# Reshaping a minibinder's interface with a DUF1476 family protein

The starting design was an 87-residue minibinder that laid its second and third helices against a mostly helical face of the target, a DUF1476 family protein from Alphaproteobacteria. All structures and binding outcomes here were computed rather than measured.

Target sequence: MYNPDLDEIEMQTQDQIIARRNLRLGIWAGMRLGFRGERLSQYAQDVMAADYRLPGPDDVIEKITDDFEDRGVDYPIDLIRLEMQRLERQVRAELSATD

Starting binder: SLLKIFMKELAKIINEGIAEIKKVVKKNGKISKEELKNIAIRMFLKYDALWDKVMEIVKDAKLREKIEEELSEAFNDAIDKILEKYK

Co-folded model of the target and the binder:
């Protein structure tokens, strides 16, 4: 009953979800930092690069929190976590809609 | 239109959050960062539940994307303004 091909597909799908979530979260955070255009795109790539795939999303949240603090953006960490969760659910729904 | 309906529900969420903040400020003269955070969290959770309704009702991917763009822009703008105004 175990099918290793299905497990591999599920892991690849999860990696795609996480990458897309981090890209969107990076854009969201970069806009709160005042970045636009090319600078915003680069920031989003930097956020994606912060994901070391340690247990949970802490590396990405830590980067965004540090960057907000460095630029004087007073945004509660709990709201950043909620936005990340919302974006992940959104990406999952979008991938399901493609058949 | 479905977009107008969902935007009206979002406006209700935002207005209720602002009313909660104003009630605290009227009673206490100010609002703490913790109180403001807790109100914003409740607003976010209601916004997240509104998105669940959009996902359930709207099956067309292009319309869904447009609704998400409009709702998220309005919600994030409201949160940004609230956090700046009451910091």
């Amino acid at each position: 009953m175990y099918n290793p091909d299905l497990d591999e597909i599920e892991m690849q799908t999860q990696d795609q979800i996480i990458a897309r979530r981090n890209l969107r979260l990076g854009i969201w955070a970069g806009m709160r930092l005042g970045f636009r255009g090319e600078r915003l795109s680069q920031y989003a790539q930097d956020v994606m690069a912060a994901d070391y795939r340690l247990p949970g999303p802490d590396d990405v949240i830590e980067k965004i929190t540090d960057d907000f603090e460095d630029r004087g953006v007073d945004y509660p960490i709990d709201l950043i976590r909620l936005e990340m969760q919302r974006l992940e659910r959104q990406v999952r729904a979008e991938l399901s809609a493609t058949d | 239109s479905l977009l107008k309906i969902f935007m009206k529900e979002l406006a209700k969420i935002i207005n209720e959050g602002i009313a909660e903040i104003k009630k605290v400020v009227k009673k206490n003269g100010k609002i703490s960062k913790e109180e403001l955070k807790n109100i914003a969290i409740r607003m976010f959770l209601k916004y997240d539940a509104l998105w669940d309704k959009v996902m359930e009702i709207v099956k067309d991917a292009k319309l869904r994307e447009k609704i998400e763009e409009e709702l998220s822009e309005a919600f994030n703008d409201a949160i940004d303004k609230i956090l700046e105004k009451y910091k």

Binder helix 2 ran along the target from Asp74 to Ala93, covering Leu79 and Leu82 on the way. Helix 3 met the target's Trp28, Arg32, Arg86 and Gln90, plus the loop residues Tyr75 and Pro76.

## 1. Asparagine 76 to lysine

Asn76, in binder helix 3, hydrogen-bonded to the target's Trp28. Introducing lysine greatly decreased predicted affinity, and the mutant could not be placed reliably. Lysine cannot accept that hydrogen bond, and its charge may have been unwelcome near target Arg32.

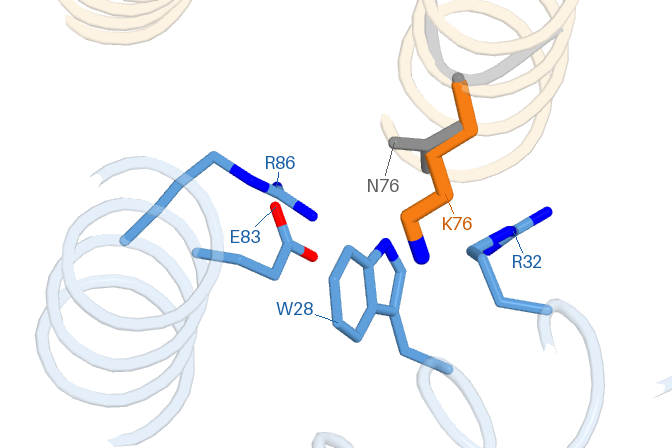
Asparagine 76 (gray) to lysine (orange), overlaid on the baseline pose, with target Trp28 and Arg32 among the blue residues. These views use one predicted model apiece and draw its polar contacts as dashes; only those that persist from model to model count as bonds in the text.

## 2. Phenylalanine 44 to leucine, aspartate 48 to glutamate

In helix 2, Phe44 rested on target Leu82, Glu83 and Arg86, while Asp48 formed a salt bridge with target Arg89. There was reason to expect much weaker binding from this pair. No dependable pose emerged, so a smaller hydrophobe, a longer acid or both could have been responsible.

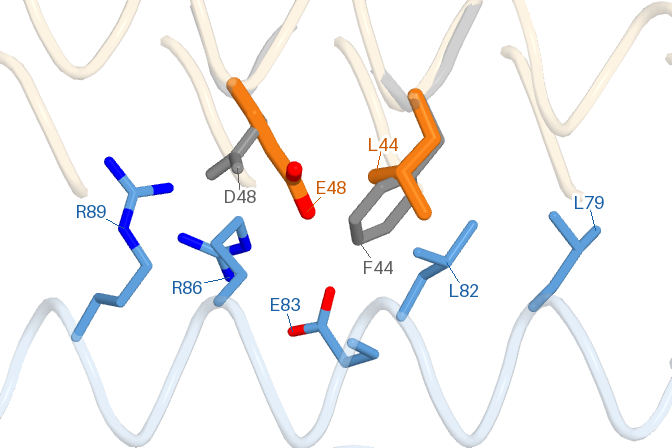
Phenylalanine 44 to leucine and aspartate 48 to glutamate, overlaid near target Leu82 and Arg89.

## 3. Leucine 83 to glutamate

The binder's Leu83, in helix 3, lay against target Tyr75 and Pro76. Per the model, glutamate probably lowered affinity sharply. The docking was uncertain, but a charge would plausibly be costly against those rings.

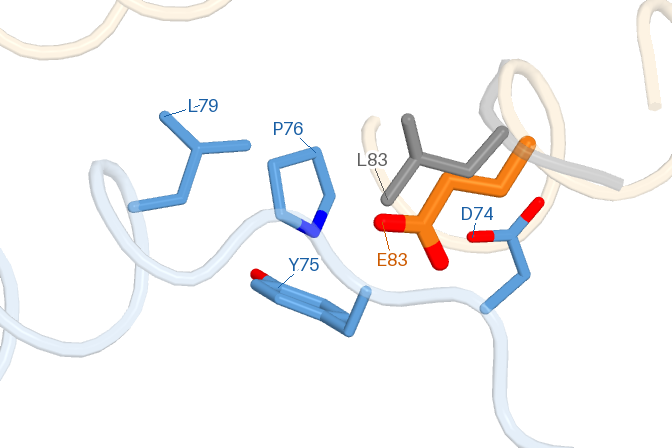
Leucine 83 to glutamate, overlaid near target Tyr75 and Pro76.

## 4. Lysine 37 to glutamate

Lys37, in helix 2, touched target Pro76 and paired with target Asp78. Reversing its charge decreased predicted affinity steeply and left no trustworthy pose. An attraction had likely become a repulsion.

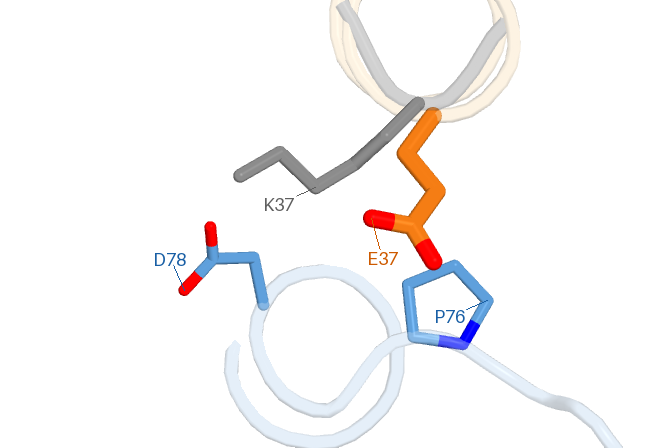
Lysine 37 to glutamate, overlaid near target Pro76 and Asp78.

## 5. Leucine 83 to glutamine

This substitution put a neutral amide where leucine had covered target Tyr75 and Pro76. Binding was expected to be far weaker, and the placement was unreliable. Taken with glutamate, this suggested that losing nonpolar contact mattered even without an added charge.

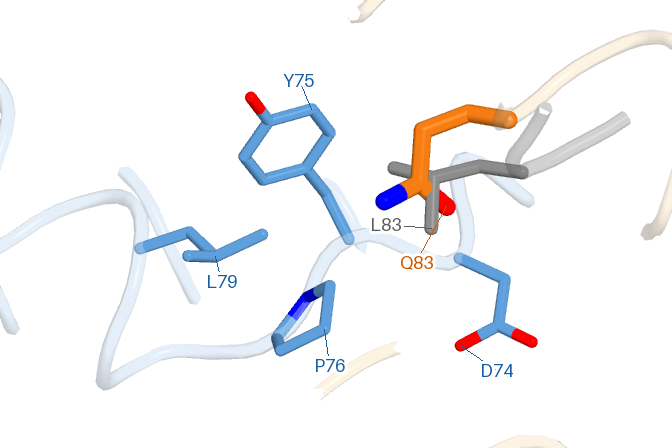
Leucine 83 to glutamine beside target Tyr75 and Pro76.

## 6. Phenylalanine 44 to leucine, aspartate 80 to glutamate

Phe44 sat over target Leu82, and Asp80, in helix 3, was salt-bridged to target Arg32. The model indicated much lower affinity, with no convincing complex. Leu44 was a suspect shared with mutant 2, though it was never tested alone.

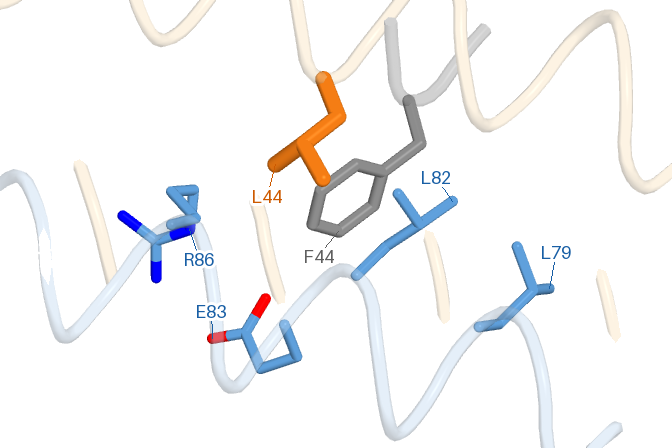
Phenylalanine 44 to leucine beside target Leu82 and Arg86.

## 7. Phenylalanine 44 to aspartate

Here only the ring contacting target Leu82, Glu83 and Arg86 was replaced. Introducing aspartate greatly decreased predicted affinity. No pose was secure, but a short acid would probably cover the target's Leu82 poorly and repel its Glu83.

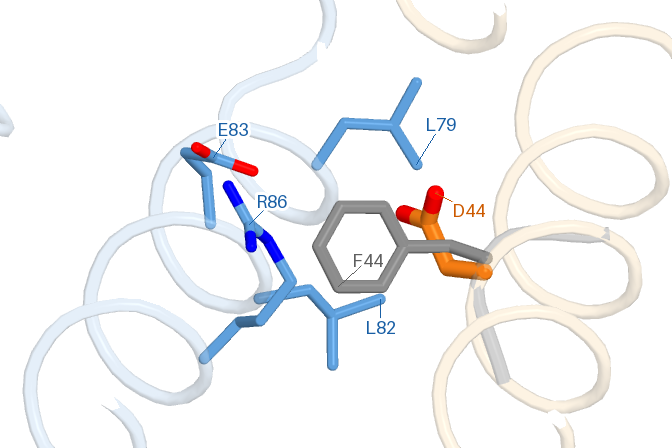
Phenylalanine 44 to aspartate, overlaid near target Leu82 and Glu83.

## 8. Aspartate 52 to arginine, isoleucine 79 to valine

Asp52, in helix 2, paired with target Arg89, and Ile79, in helix 3, leaned on target Tyr75. There was reason to expect far weaker binding. The geometry was unresolved, leaving both repulsion between arginines and reduced packing as possible causes.

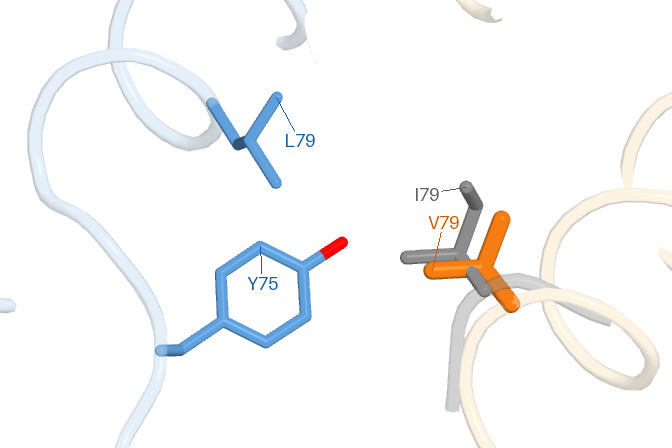
Isoleucine 79 to valine, overlaid near target Tyr75 and Leu79.

## 9. Aspartate 52 to leucine, isoleucine 79 to alanine

The same partners of target Arg89 and Tyr75 were changed. Per the model, affinity probably fell a long way, and no reliable pose was found. Alanine may have been too short to reach the tyrosine, although the acid was removed too.

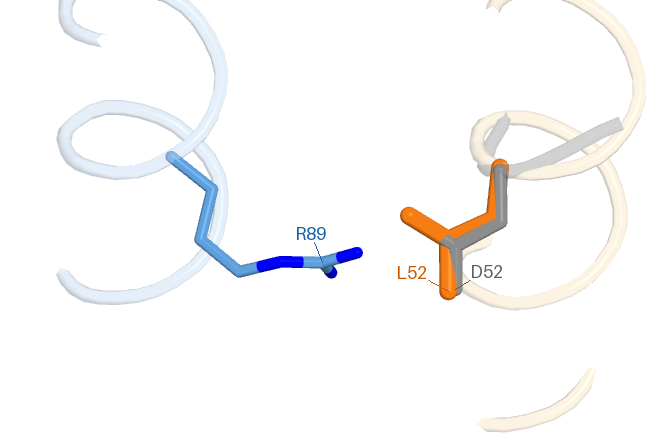
Aspartate 52 to leucine, overlaid near target Arg89.

## 10. Aspartate 48 to glutamate, isoleucine 79 to methionine

Asp48 had engaged target Arg89, and Ile79 target Tyr75. Introducing these longer side chains decreased predicted affinity heavily and left the docking in doubt. Charge and nonpolar character were preserved, so shape or flexibility may have mattered.

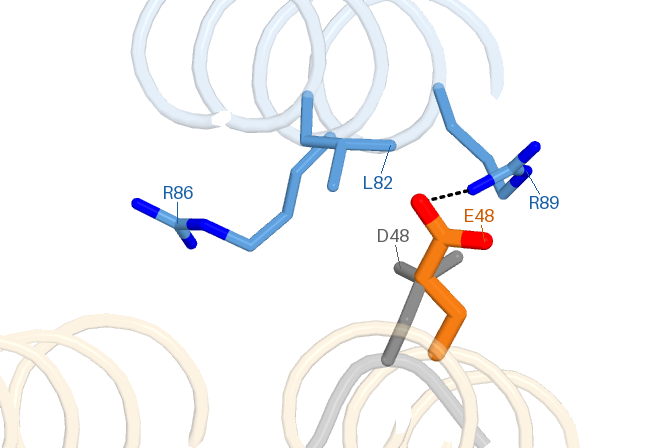
Aspartate 48 to glutamate beside target Arg86 and Arg89.

## 11. Phenylalanine 44 to methionine, leucine 83 to phenylalanine

Phe44 had covered target Leu82, and Leu83 the target's Tyr75 and Pro76. Much weaker binding was expected of this mutant, which had no credible pose. Keeping both positions hydrophobic was apparently not enough.

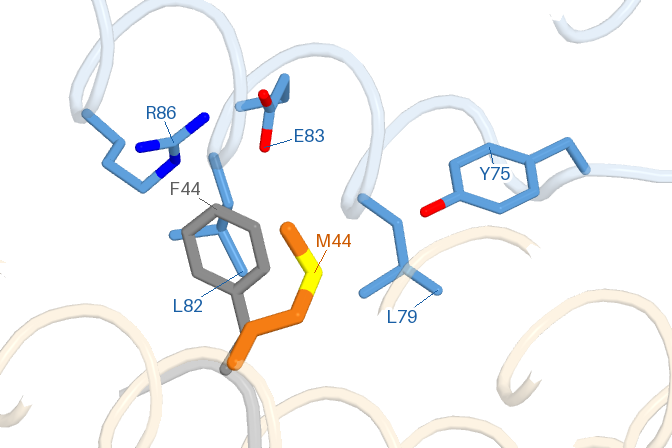
Phenylalanine 44 to methionine beside target Leu79, Leu82 and Glu83.

## 12. Methionine 55 to glutamine

Met55, in helix 2, contacted target Ala93 at the interface's edge. Per the model, glutamine probably boosted affinity, and this mutant replaced the starting design as the baseline.

Gln55 only grazed the alanine, and binder Glu68 stopped packing against target Gln90, so the contacts did not explain the gain. A polar amide may simply have suited the rim better.

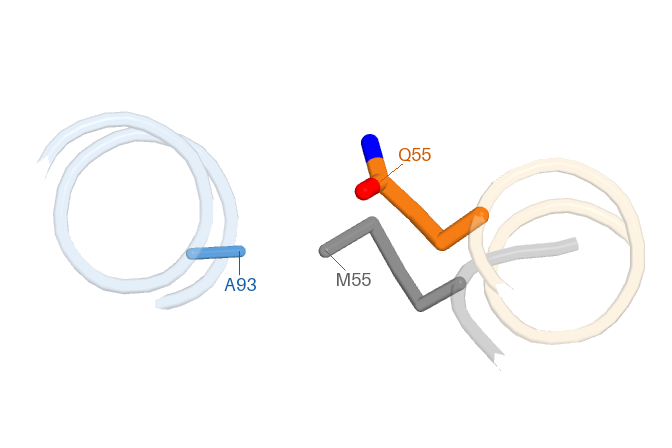
Methionine 55 to glutamine beside target Ala93.

## 13. Alanine 40 to leucine, phenylalanine 44 to histidine

In the new baseline, Ala40 of helix 2 touched target Leu79, while Phe44 contacted target Leu79, Leu82, Glu83 and Arg86. Introducing both substitutions increased predicted affinity, and both were kept.

Leu40 lay against target Leu79. His44 stayed on the target's leucines and hydrogen-bonded to its Glu83, while binder Trp51 gained contact with target Arg86. A larger hydrophobe beside a polar ring plausibly matched this mixed surface, though neither could be credited alone.

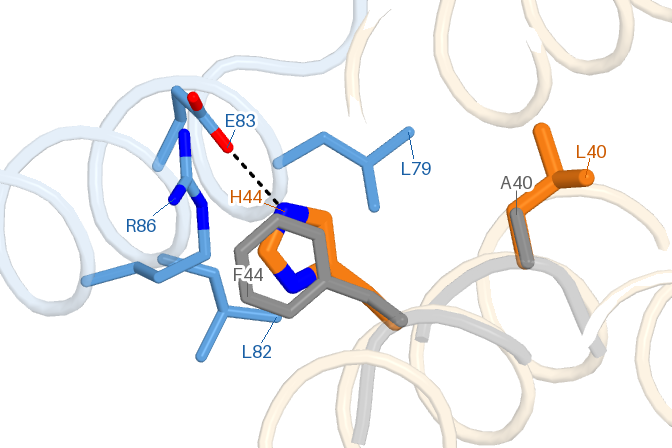
Alanine 40 to leucine and phenylalanine 44 to histidine beside target Leu79, Leu82 and Glu83.

## 14. Tryptophan 51 to glutamine, aspartate 52 to tryptophan

In helix 2, Trp51 rested on target Arg86 and Gln90, and Asp52 still paired with target Arg89. There was reason to expect stronger binding, and this mutant became the baseline.

Gln51 merely brushed target Arg86, as Trp52 did target Arg89. His44 traded contact with target Leu79 for target Arg86. These changes offered no clear explanation, but the salt bridge from position 52 was evidently dispensable in this setting.

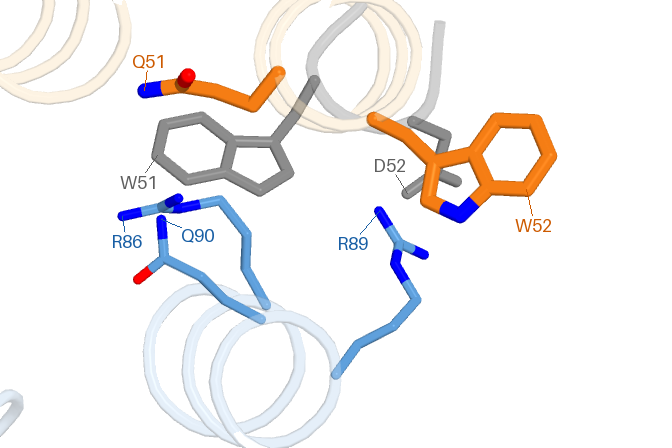
Tryptophan 51 to glutamine and aspartate 52 to tryptophan beside target Arg86, Arg89 and Gln90.

## 15. Tyrosine 47 to glutamate, isoleucine 79 to leucine

Tyr47, in helix 2, lay on target Arg86, and Ile79 on target Tyr75. Per the model, the pair probably lowered affinity severely.

Glu47 formed a salt bridge with target Arg86, and Gln51 a hydrogen bond with target Gln90. However, the new leucine scarcely reached target Tyr75, His44 lost its bond to target Glu83, and binder Glu65 pressed against the like-charged target Glu94. Asp48 and Asp80 also lost packing against target Arg86 and Arg32, respectively. These scattered costs likely outweighed the new bonds.

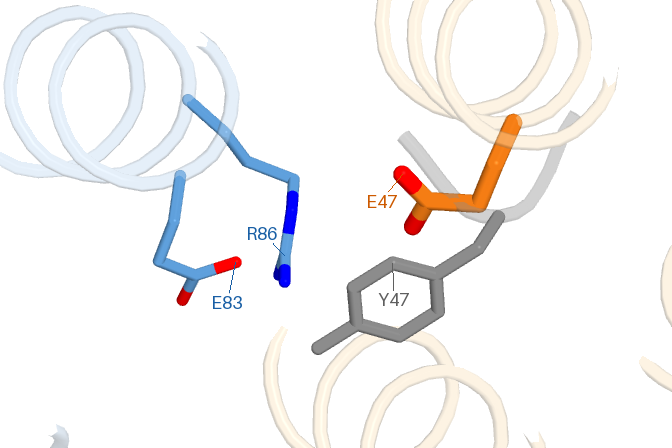
Tyrosine 47 to glutamate beside target Glu83 and Arg86.

## 16. Asparagine 76 to phenylalanine

Asn76 hydrogen-bonded to target Trp28 and touched target Arg32. Introducing phenylalanine left predicted affinity about unchanged, so the baseline stood. The ring settled against target Trp28 and Glu83, perhaps repaying the lost hydrogen bond with packing that lysine had not supplied in the starting design.

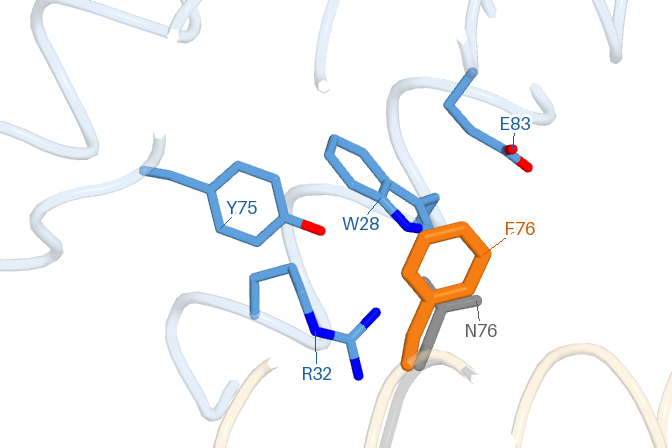
Asparagine 76 to phenylalanine beside target Trp28, Arg32 and Glu83.

## 17. Histidine 44 to isoleucine, aspartate 80 to leucine

His44 contacted target Leu82 and Arg86 and bonded to target Glu83, while Asp80 paired with target Arg32. Binding was expected to be far weaker, and no pose could be trusted. Both substitutions removed the polar partner of a charged target residue, which was a likely cause.

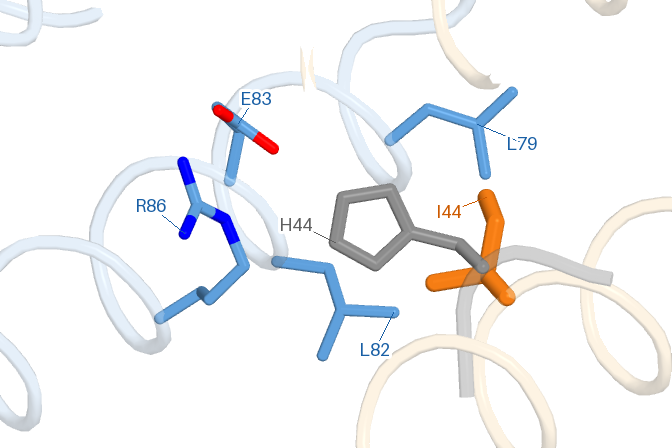
Histidine 44 to isoleucine beside target Leu82, Glu83 and Arg86.

## The final design and what this target wants

Mutant 14 was the best overall, carrying Leu40, His44, Gln51, Trp52 and Gln55. It was predicted to bind far better than the start, through a confidently modelled interface.

Final binder: SLLKIFMKELAKIINEGIAEIKKVVKKNGKISKEELKNILIRMHLKYDALQWKVQEIVKDAKLREKIEEELSEAFNDAIDKILEKYK

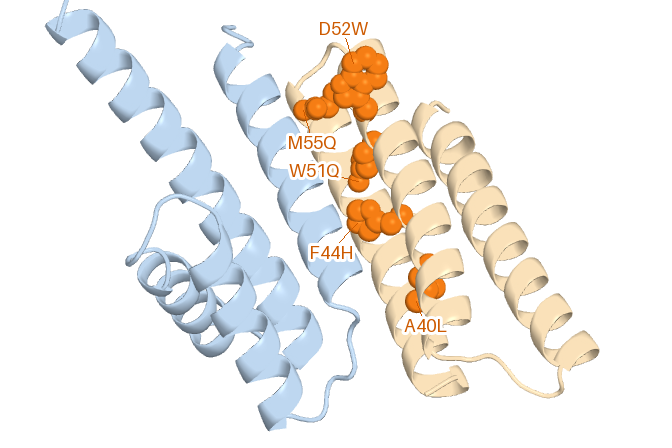
The final complex, with the target pale blue, the binder pale orange and the substituted side chains as orange spheres.

The predictions favored nonpolar side chains at binder positions 40 and 41 over the target's Leu79 and Leu82, with binder Ile79 and Leu83 against its Tyr75 and Pro76 loop. Alongside Leu40, they favored histidine at 44, which could both pack and bond to target Glu83. Complementary charges surrounded this core: binder Lys33, Lys37, Asp48 and Asp80 met target Asp74, Asp78, Arg89 and Arg32, respectively. Binder Tyr47 covered target Arg86.

At the rim, the predictions preferred glutamine at 55, which ended up against target Gln90, and Gln51 together with Trp52. Position 76 accepted asparagine or phenylalanine. The clearest things to avoid, each tested alone in the starting design, were glutamate at 37, aspartate at 44, lysine at 76, and glutamate or glutamine at 83.